A methionine on one strand of the iron-sulfur cluster carrier protein anchored the site examined here, contacted by both the first and third helices of a 73-residue minibinder. All structures and binding outcomes below were computed predictions, and none was measured.

The target sequence: MSDTSCTHDCNSCGESCTSRQEGPKSFLEPLNPASTVKKVIGIVSGKGGVGKSLVTTMMAVRMNAKGYKTAILDADITGPSIPKAFGITDSGVGMTPNGLMIPATTSTGIEVMSANLVLDNETDPVIWRGPVIAGAVKQFWQEALWENVDYMFVDMPPGTGDVPLTVFQSLPVDGILIVTSPQELVSMIVAKAVNMAKKMNIPILGLVENMSYLNCPGCGTKIHVFGESHIDEVAGIHDLPILARIPIDPNIAAAVDSGTVEYLESPWLDEAVLAAEKA

The starting binder, which served as the first template: MSRGERRRIFAEMSGYIRRYIEGFPPENKEAKELMRQLNRARSIADLNALFRKVLKEMVLDMPREFERRMRRQ

The two are predicted to dock like this:
Amino acid sequence: MSDTSCTHDCNSCGESCTSRQEGPKSFLEPLNPASTVKKVIGIVSGKGGVGKSLVTTMMAVRMNAKGYKTAILDADITGPSIPKAFGITDSGVGMTPNGLMIPATTSTGIEVMSANLVLDNETDPVIWRGPVIAGAVKQFWQEALWENVDYMFVDMPPGTGDVPLTVFQSLPVDGILIVTSPQELVSMIVAKAVNMAKKMNIPILGLVENMSYLNCPGCGTKIHVFGESHIDEVAGIHDLPILARIPIDPNIAAAVDSGTVEYLESPWLDEAVLAAEKA
Amino acid sequence: MSRGERRRIFAEMSGYIRRYIEGFPPENKEAKELMRQLNRARSIADLNALFRKVLKEMVLDMPREFERRMRRQ
Repeated sequence: MSDTSCTHDCNSCGESCTSRQEGPKSFLEPLNPASTVKKVIGIVSGKGGVGKSLVTTMMAVRMNAKGYKTAILDADITGPSIPKAFGITDSGVGMTPNGLMIPATTSTGIEVMSANLVLDNETDPVIWRGPVIAGAVKQFWQEALWENVDYMFVDMPPGTGDVPLTVFQSLPVDGILIVTSPQELVSMIVAKAVNMAKKMNIPILGLVENMSYLNCPGCGTKIHVFGESHIDEVAGIHDLPILARIPIDPNIAAAVDSGTVEYLESPWLDEAVLAAEKA
Repeated sequence: MSRGERRRIFAEMSGYIRRYIEGFPPENKEAKELMRQLNRARSIADLNALFRKVLKEMVLDMPREFERRMRRQ
């Protein structure tokens, strides 16, 4: 057989070939040519107030601590300020000579882009609708310089309906973590997130339960302040791992309020970090 | 950095900032003032400060433009 002929069977052809079938590698083509992002992990919740931004923040902190170049894209524009948790008070967002936005950088080198970096405290609230949110997130994704990022964590808009779905259509998401709390209807939230992930052909890495328990200060016993959740049953039904159970801990709140989350110990995320690394 | 390199970078950044400002819809009332500030800029530091103002207005105008388009339909 001739070694020089192209058969359109790339498995048998060792030659560099311009007629190779293009797969879905184009997920990164909307990025500007100076940026590289290898993996994008979405952080999803059924509603606001469950600690989605904390999980996003600490996943990035832990991945960065393992030596990976890490970034955060804040797509939950109306939610808590991720830049504040890192102690970023004056954004320093600038422009490259080629017209790209320079993300903020945390003290340990995590790149962060959020609308909260460019809005000030005196800006009146703006009502964001789903298509507008998706457009803003897409612009931050496309027009920022993401310098050789290994893992990007995206703080998705709350909910499992049309708004987060529209944002997923704008980003090449490789996997998601679903954040819940014991106070929620976990069965409904997980089922909706599973349906959304199926529509987008995105794997679910697993579940994270925030505010899962309190360690008794006197004896160390775990106290389920909000009662037992059904997360184990729901995880079993959907064949999903529970990757973290985050305690109620004043040190977590203190670190967020003081902008020192990069120095917060988070052993309760070990399994989630391993799952994201393997994604 | 040499004077020639600073002039080149200033010109390139000015061009990109101009394109951002010209991308605002005609209903945006801040674009003319942003353009006046661009024409007055003299340093790369001026351009970075202006760019942050342009980004703020871009973020604020997105929902406004969406609503304007809905009213025209």

Binder helix 1 covered that methionine, target M95, and the turn after it. Helix 3 ran from M95 across target M101 and V118 toward W128 and V132.

In the first round, Y16H/L55F seemed to leave predicted affinity far higher. On binder helix 1, H16 kept the tyrosine's packing against target M95, N98 and G99 and added hydrogen bonds to the P97 and N98 backbone. On helix 3, L55 had touched target M101 and V118, whereas F55 also reached V93, M113 and F140, apparently filling a hydrophobic hollow more completely. Either change could have been responsible, and both entered the template.

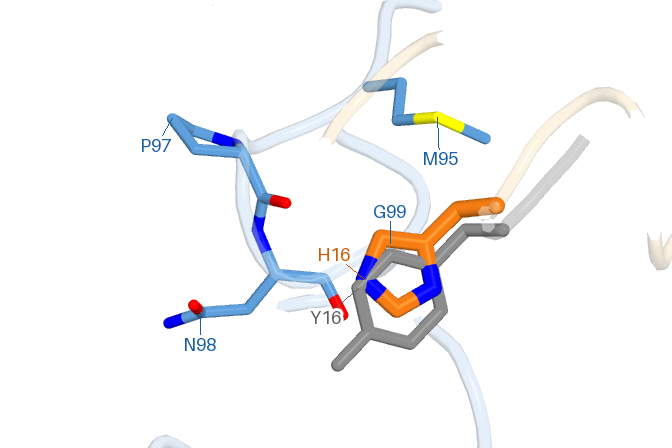
Y16H beside target M95, P97, N98 and G99, with the old side chain gray, the new one orange and target residues blue. Dashes in these pictures mark polar contacts in a single prediction; the description keeps to bonds found in a majority of the models.

Given H16N/F51Y, the next variant was expected to fall far short of the template. N16 still bonded to the target P97 backbone but let go of N98. On helix 3, Y51 retained target G94 and M95 while losing V93 and M101, perhaps because a hydroxyl was awkward on so nonpolar a surface.

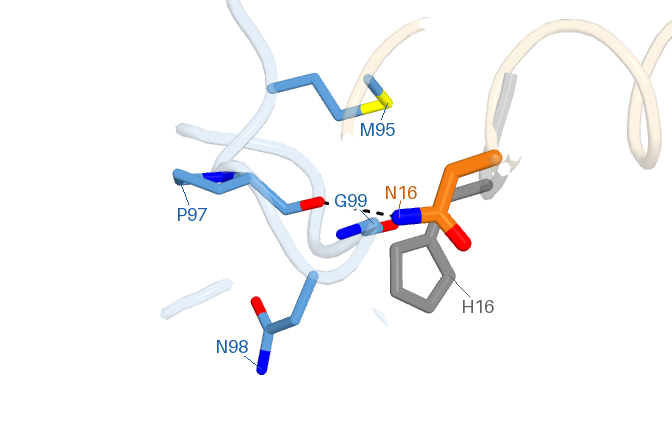
H16N with target M95, P97, N98 and G99.

For H16N/F51E, the computed binding verdict was strongly unfavorable. The binder could not be placed reliably, so there were no new contacts to read. Burying a carboxylate where binder F51 had met valine and methionines would plausibly be costly, although the histidine was gone too.

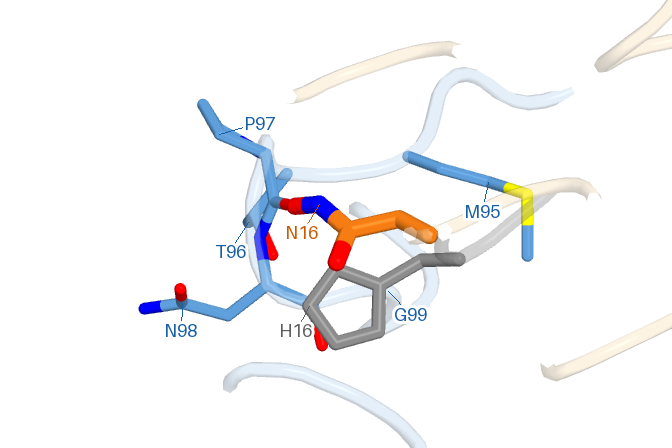
H16N and the target stretch from M95 to G99.

When it came to Y20R, predicted binding got better. On helix 1, Y20 had leaned on target M95 and hydrogen-bonded to E143 and the G99 backbone. Arginine gave up the packing, kept the backbone bond and formed a salt bridge with E143. Charge pairing probably accounted for the gain, and R20 joined the template.

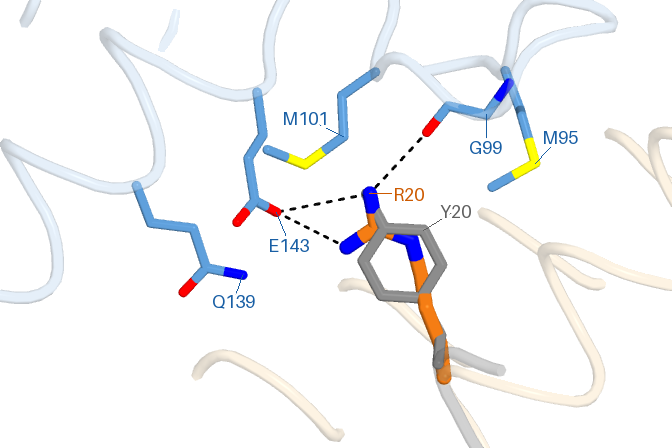
Y20R among target M95, G99 and E143.

As for F66Y, the binder ended up with about the same modelled affinity as before. Near the far end of helix 3, either ring rested on target P131 and V132, and tyrosine also touched R129. That extra contact seemed worth little, and the template kept F66.

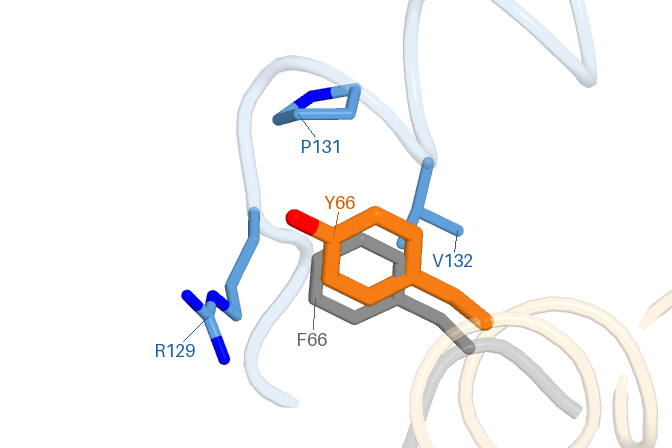
F66Y against target R129, P131 and V132.

It appeared that R20H/M58Q left computed affinity far lower. H20, shorter than arginine and mostly uncharged, only grazed target M95 and E143, without the salt bridge or the G99 bond. On helix 3, M58 had lain against target M101 and Q139, whereas Q58 merely brushed Q139. Both losses may have mattered.

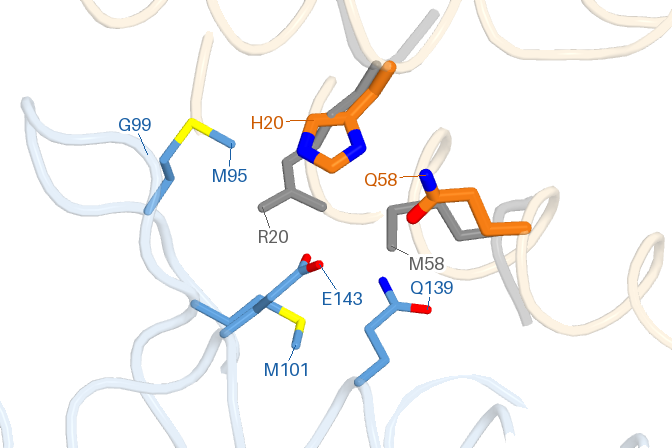
R20H/M58Q with target G99, M101, Q139 and E143.

With F51V alone, the variant was expected to bind much more weakly than the template. Phenylalanine had spanned target V93, G94, M95 and M101, but valine reached only G94 and M95. Binder H16 and N48 also lost their holds on M95. Hydrophobicity by itself was evidently insufficient, and the ring probably helped seat both helices around the methionine.

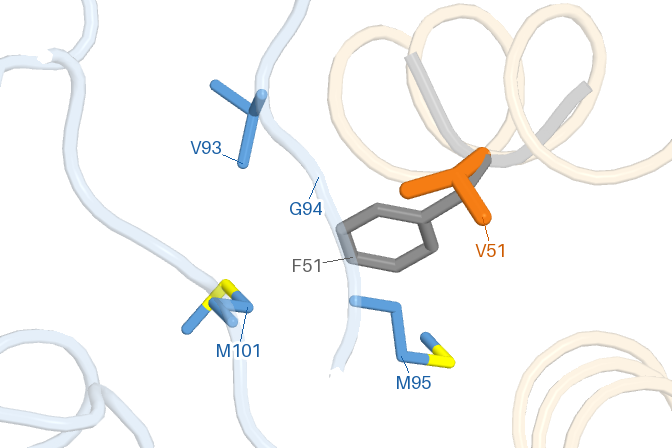
F51V over target V93, G94, M95 and M101.

Looking at E12D/F55V, the predicted verdict was unfavorable. At binder position 12, on helix 1, either acid only skimmed target P97. V55 held target M101 and V118 but no longer reached V93, M113 or F140. The underfilled hollow seemed the likelier cause, though this round did not separate the changes.

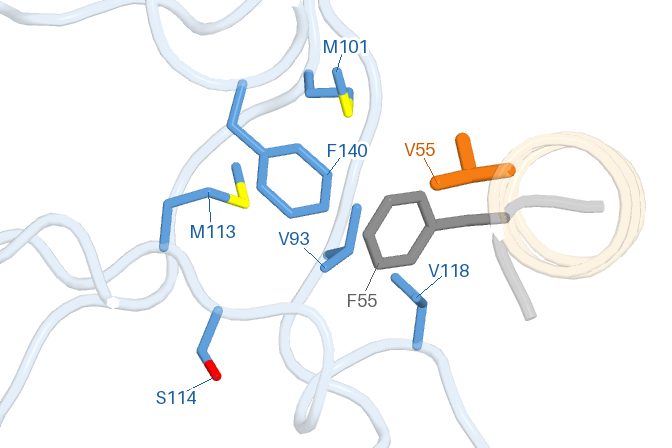
F55V amid target V93, M101, M113, V118 and F140.

When it came to E12K/K56I, modelled binding got much worse. K12 packed against target P97 and hydrogen-bonded to N98. On helix 3, I56 kept target V118 and added L119, but forfeited the lysine's salt bridge to D124. The binder also shifted, taking F51 and F55 off target V93, and F55 off M113. The new contacts presumably could not repay those losses.

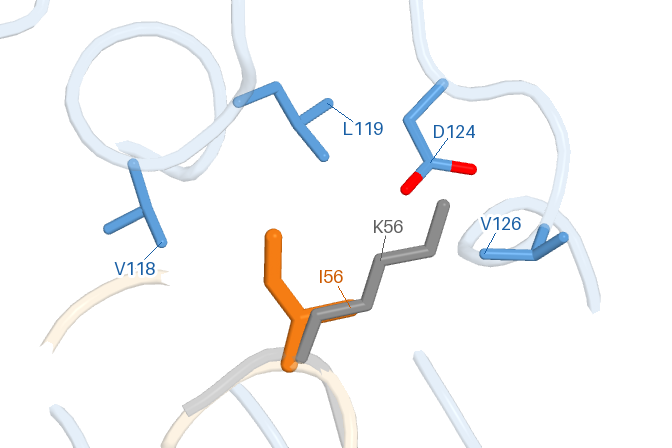
K56I near target V118, L119 and D124, with the old binder superimposed on the new pose.

As for E12M/M13N, the binder ended up with far weaker predicted binding. M12 settled onto target P97, which the glutamate had scarcely met. Its neighbor M13, however, had packed against target M95, and the polar N13 made only glancing contact there. The hydrogen bonds from binder H16 to target N98 and from binder N48 to target M95 also disappeared, suggesting a looser grip on the strand and turn.

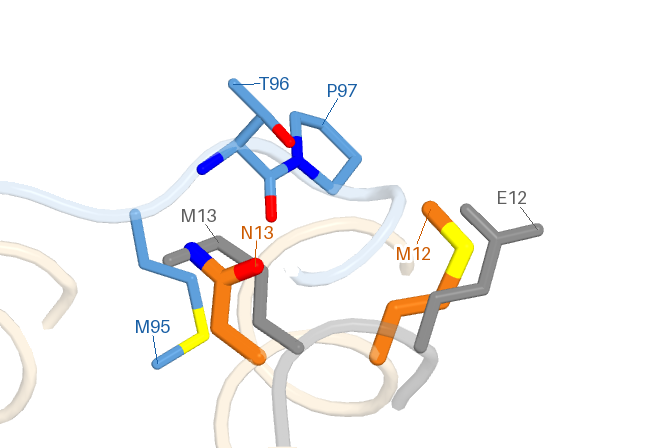
E12M/M13N alongside target M95, T96 and P97.

L60H/P63F seemed to leave affinity far lower in the prediction. On helix 3, L60 had lightly touched target L119, D124 and V126, while H60 lay against I127. F63 kept target V132 but traded the proline's contact with V126 for I127. Farther back, binder F51 lost target V93 and G94, and F55 lost V93, as though the bulkier rings had levered the helix out of its seat.

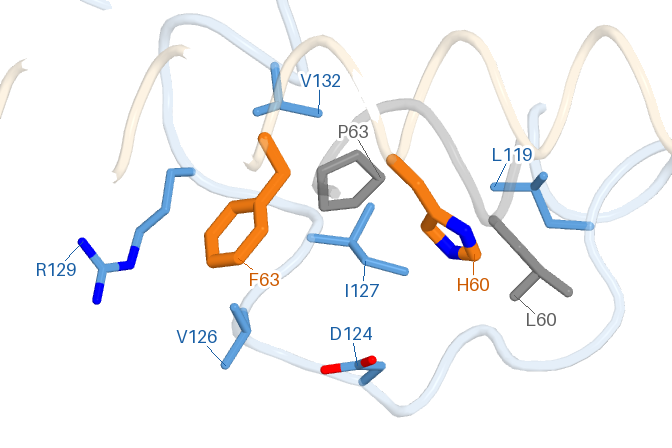
L60H/P63F with target L119, V126, I127 and V132.

Given L60I/E67V, the variant was expected to fall well below the template in binding, by a large margin. I60 remained as peripheral as the leucine. Late in helix 3, E67 had formed a salt bridge with target R129, and valine found no lasting partner. Losing that charge pair was the most obvious explanation, although a β-branched residue at either position might also have strained the helix.

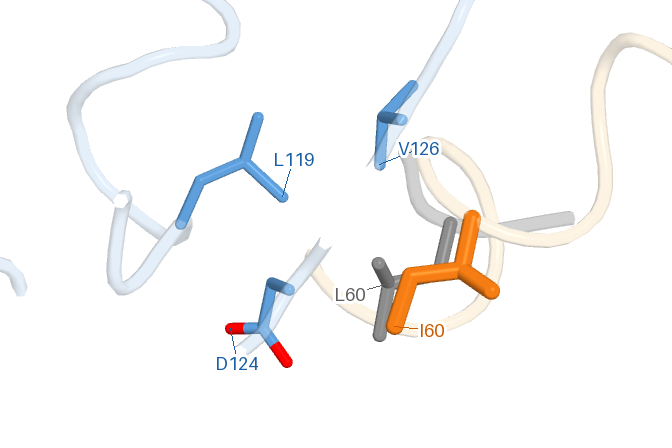
L60I near target L119, D124 and V126.

For R20H/F51V, the modelled verdict was heavily unfavorable. No dependable arrangement of the complex emerged. The changes removed both the arginine that paired with target E143 and the ring beside target M95, and F51V had already been damaging on its own.

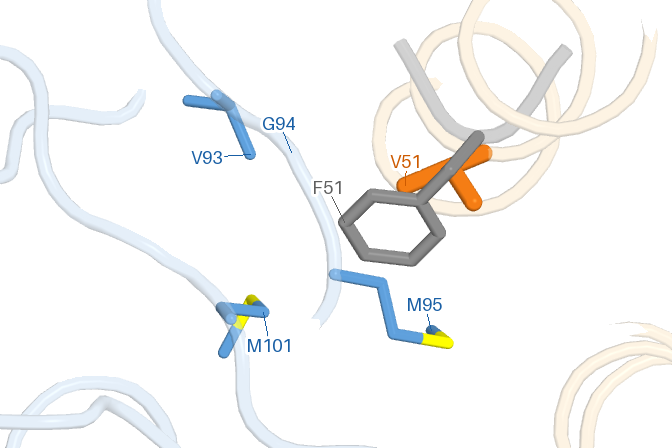
F51V with target V93, G94, M95 and M101.

When it came to N48Q/F66Y, predicted binding improved. Early in helix 3, Q48 hydrogen-bonded to the target M95 backbone just as asparagine had, and Y66 again added target R129 to P131 and V132. Elsewhere binder P63 gained target W128, while binder M13 lost M95 and K56 lost its bridge to D124. Because F66Y alone had been neutral, the longer glutamine probably contributed, by itself or with the tyrosine, but the contacts did not show why. Both changes entered the template.

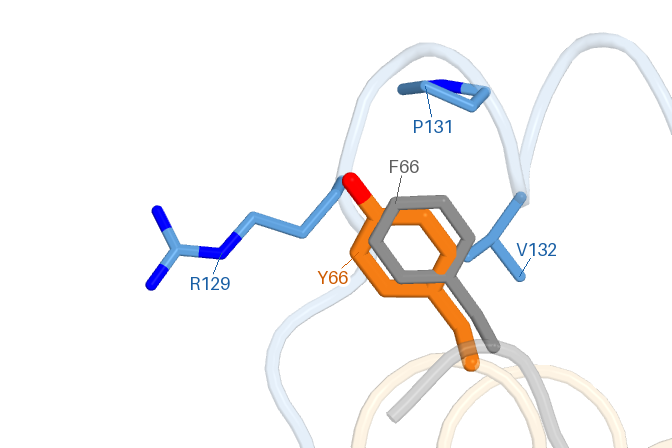
F66Y beside target R129, P131 and V132.

As for F55V/M58S, the binder ended up binding worse in the prediction. V55 touched target V93, M101 and V118 but fell short of M113 and F140. S58 replaced the methionine's packing on target Q139 with a hydrogen bond, which apparently did not make up for the lost nonpolar surface. The template stood.

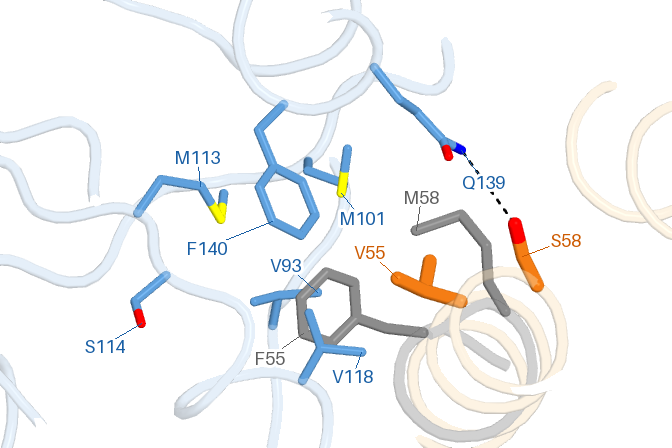
F55V/M58S among target M101, M113, V118, Q139 and F140.

The best design overall carried Y16H/Y20R/N48Q/L55F/F66Y and was predicted to bind far better than the start. Its sequence was: MSRGERRRIFAEMSGHIRRRIEGFPPENKEAKELMRQLNRARSIADLQALFRKVFKEMVLDMPREYERRMRRQ

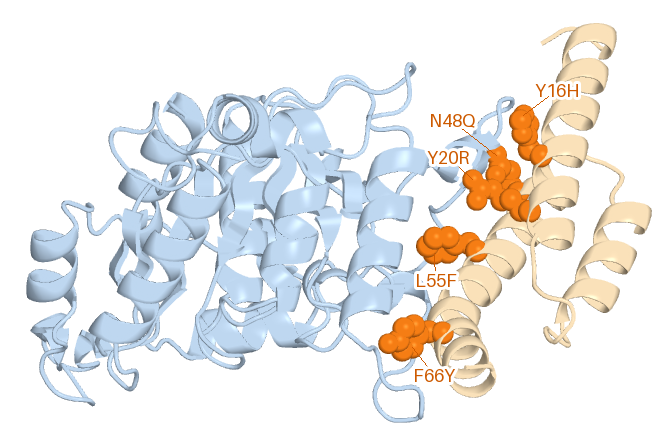
The whole final complex, with the target pale blue, the binder pale orange and side chains that differ from the start as orange spheres.

Taken together, the predictions favored a pair of phenylalanines at the center of the binder's interface, with F51 across target V93, G94, M95 and M101, and F55 reaching into the hollow lined by M113, V118 and F140. Around that core they favored polar side chains with specific partners. Arginine at binder position 20, facing target E143, was the clearest case. Support for binder H16 at the target N98 backbone, Q48 at the M95 backbone and E67 opposite R129 came only from paired changes, as did the case for keeping binder M13, K56, M58 and the compact P63. Position 66 accepted either phenylalanine or tyrosine.

The predictions disfavored valine at binder position 51 and, always alongside other changes, tyrosine or glutamate there, valine at 55, histidine at 20, polar replacements for the methionines at 13 and 58, loss of charge at 56 or 67, and bulky rings at 60 and 63. Added contacts at the rim did not rescue predicted binding in any variant whose aromatic core had loosened.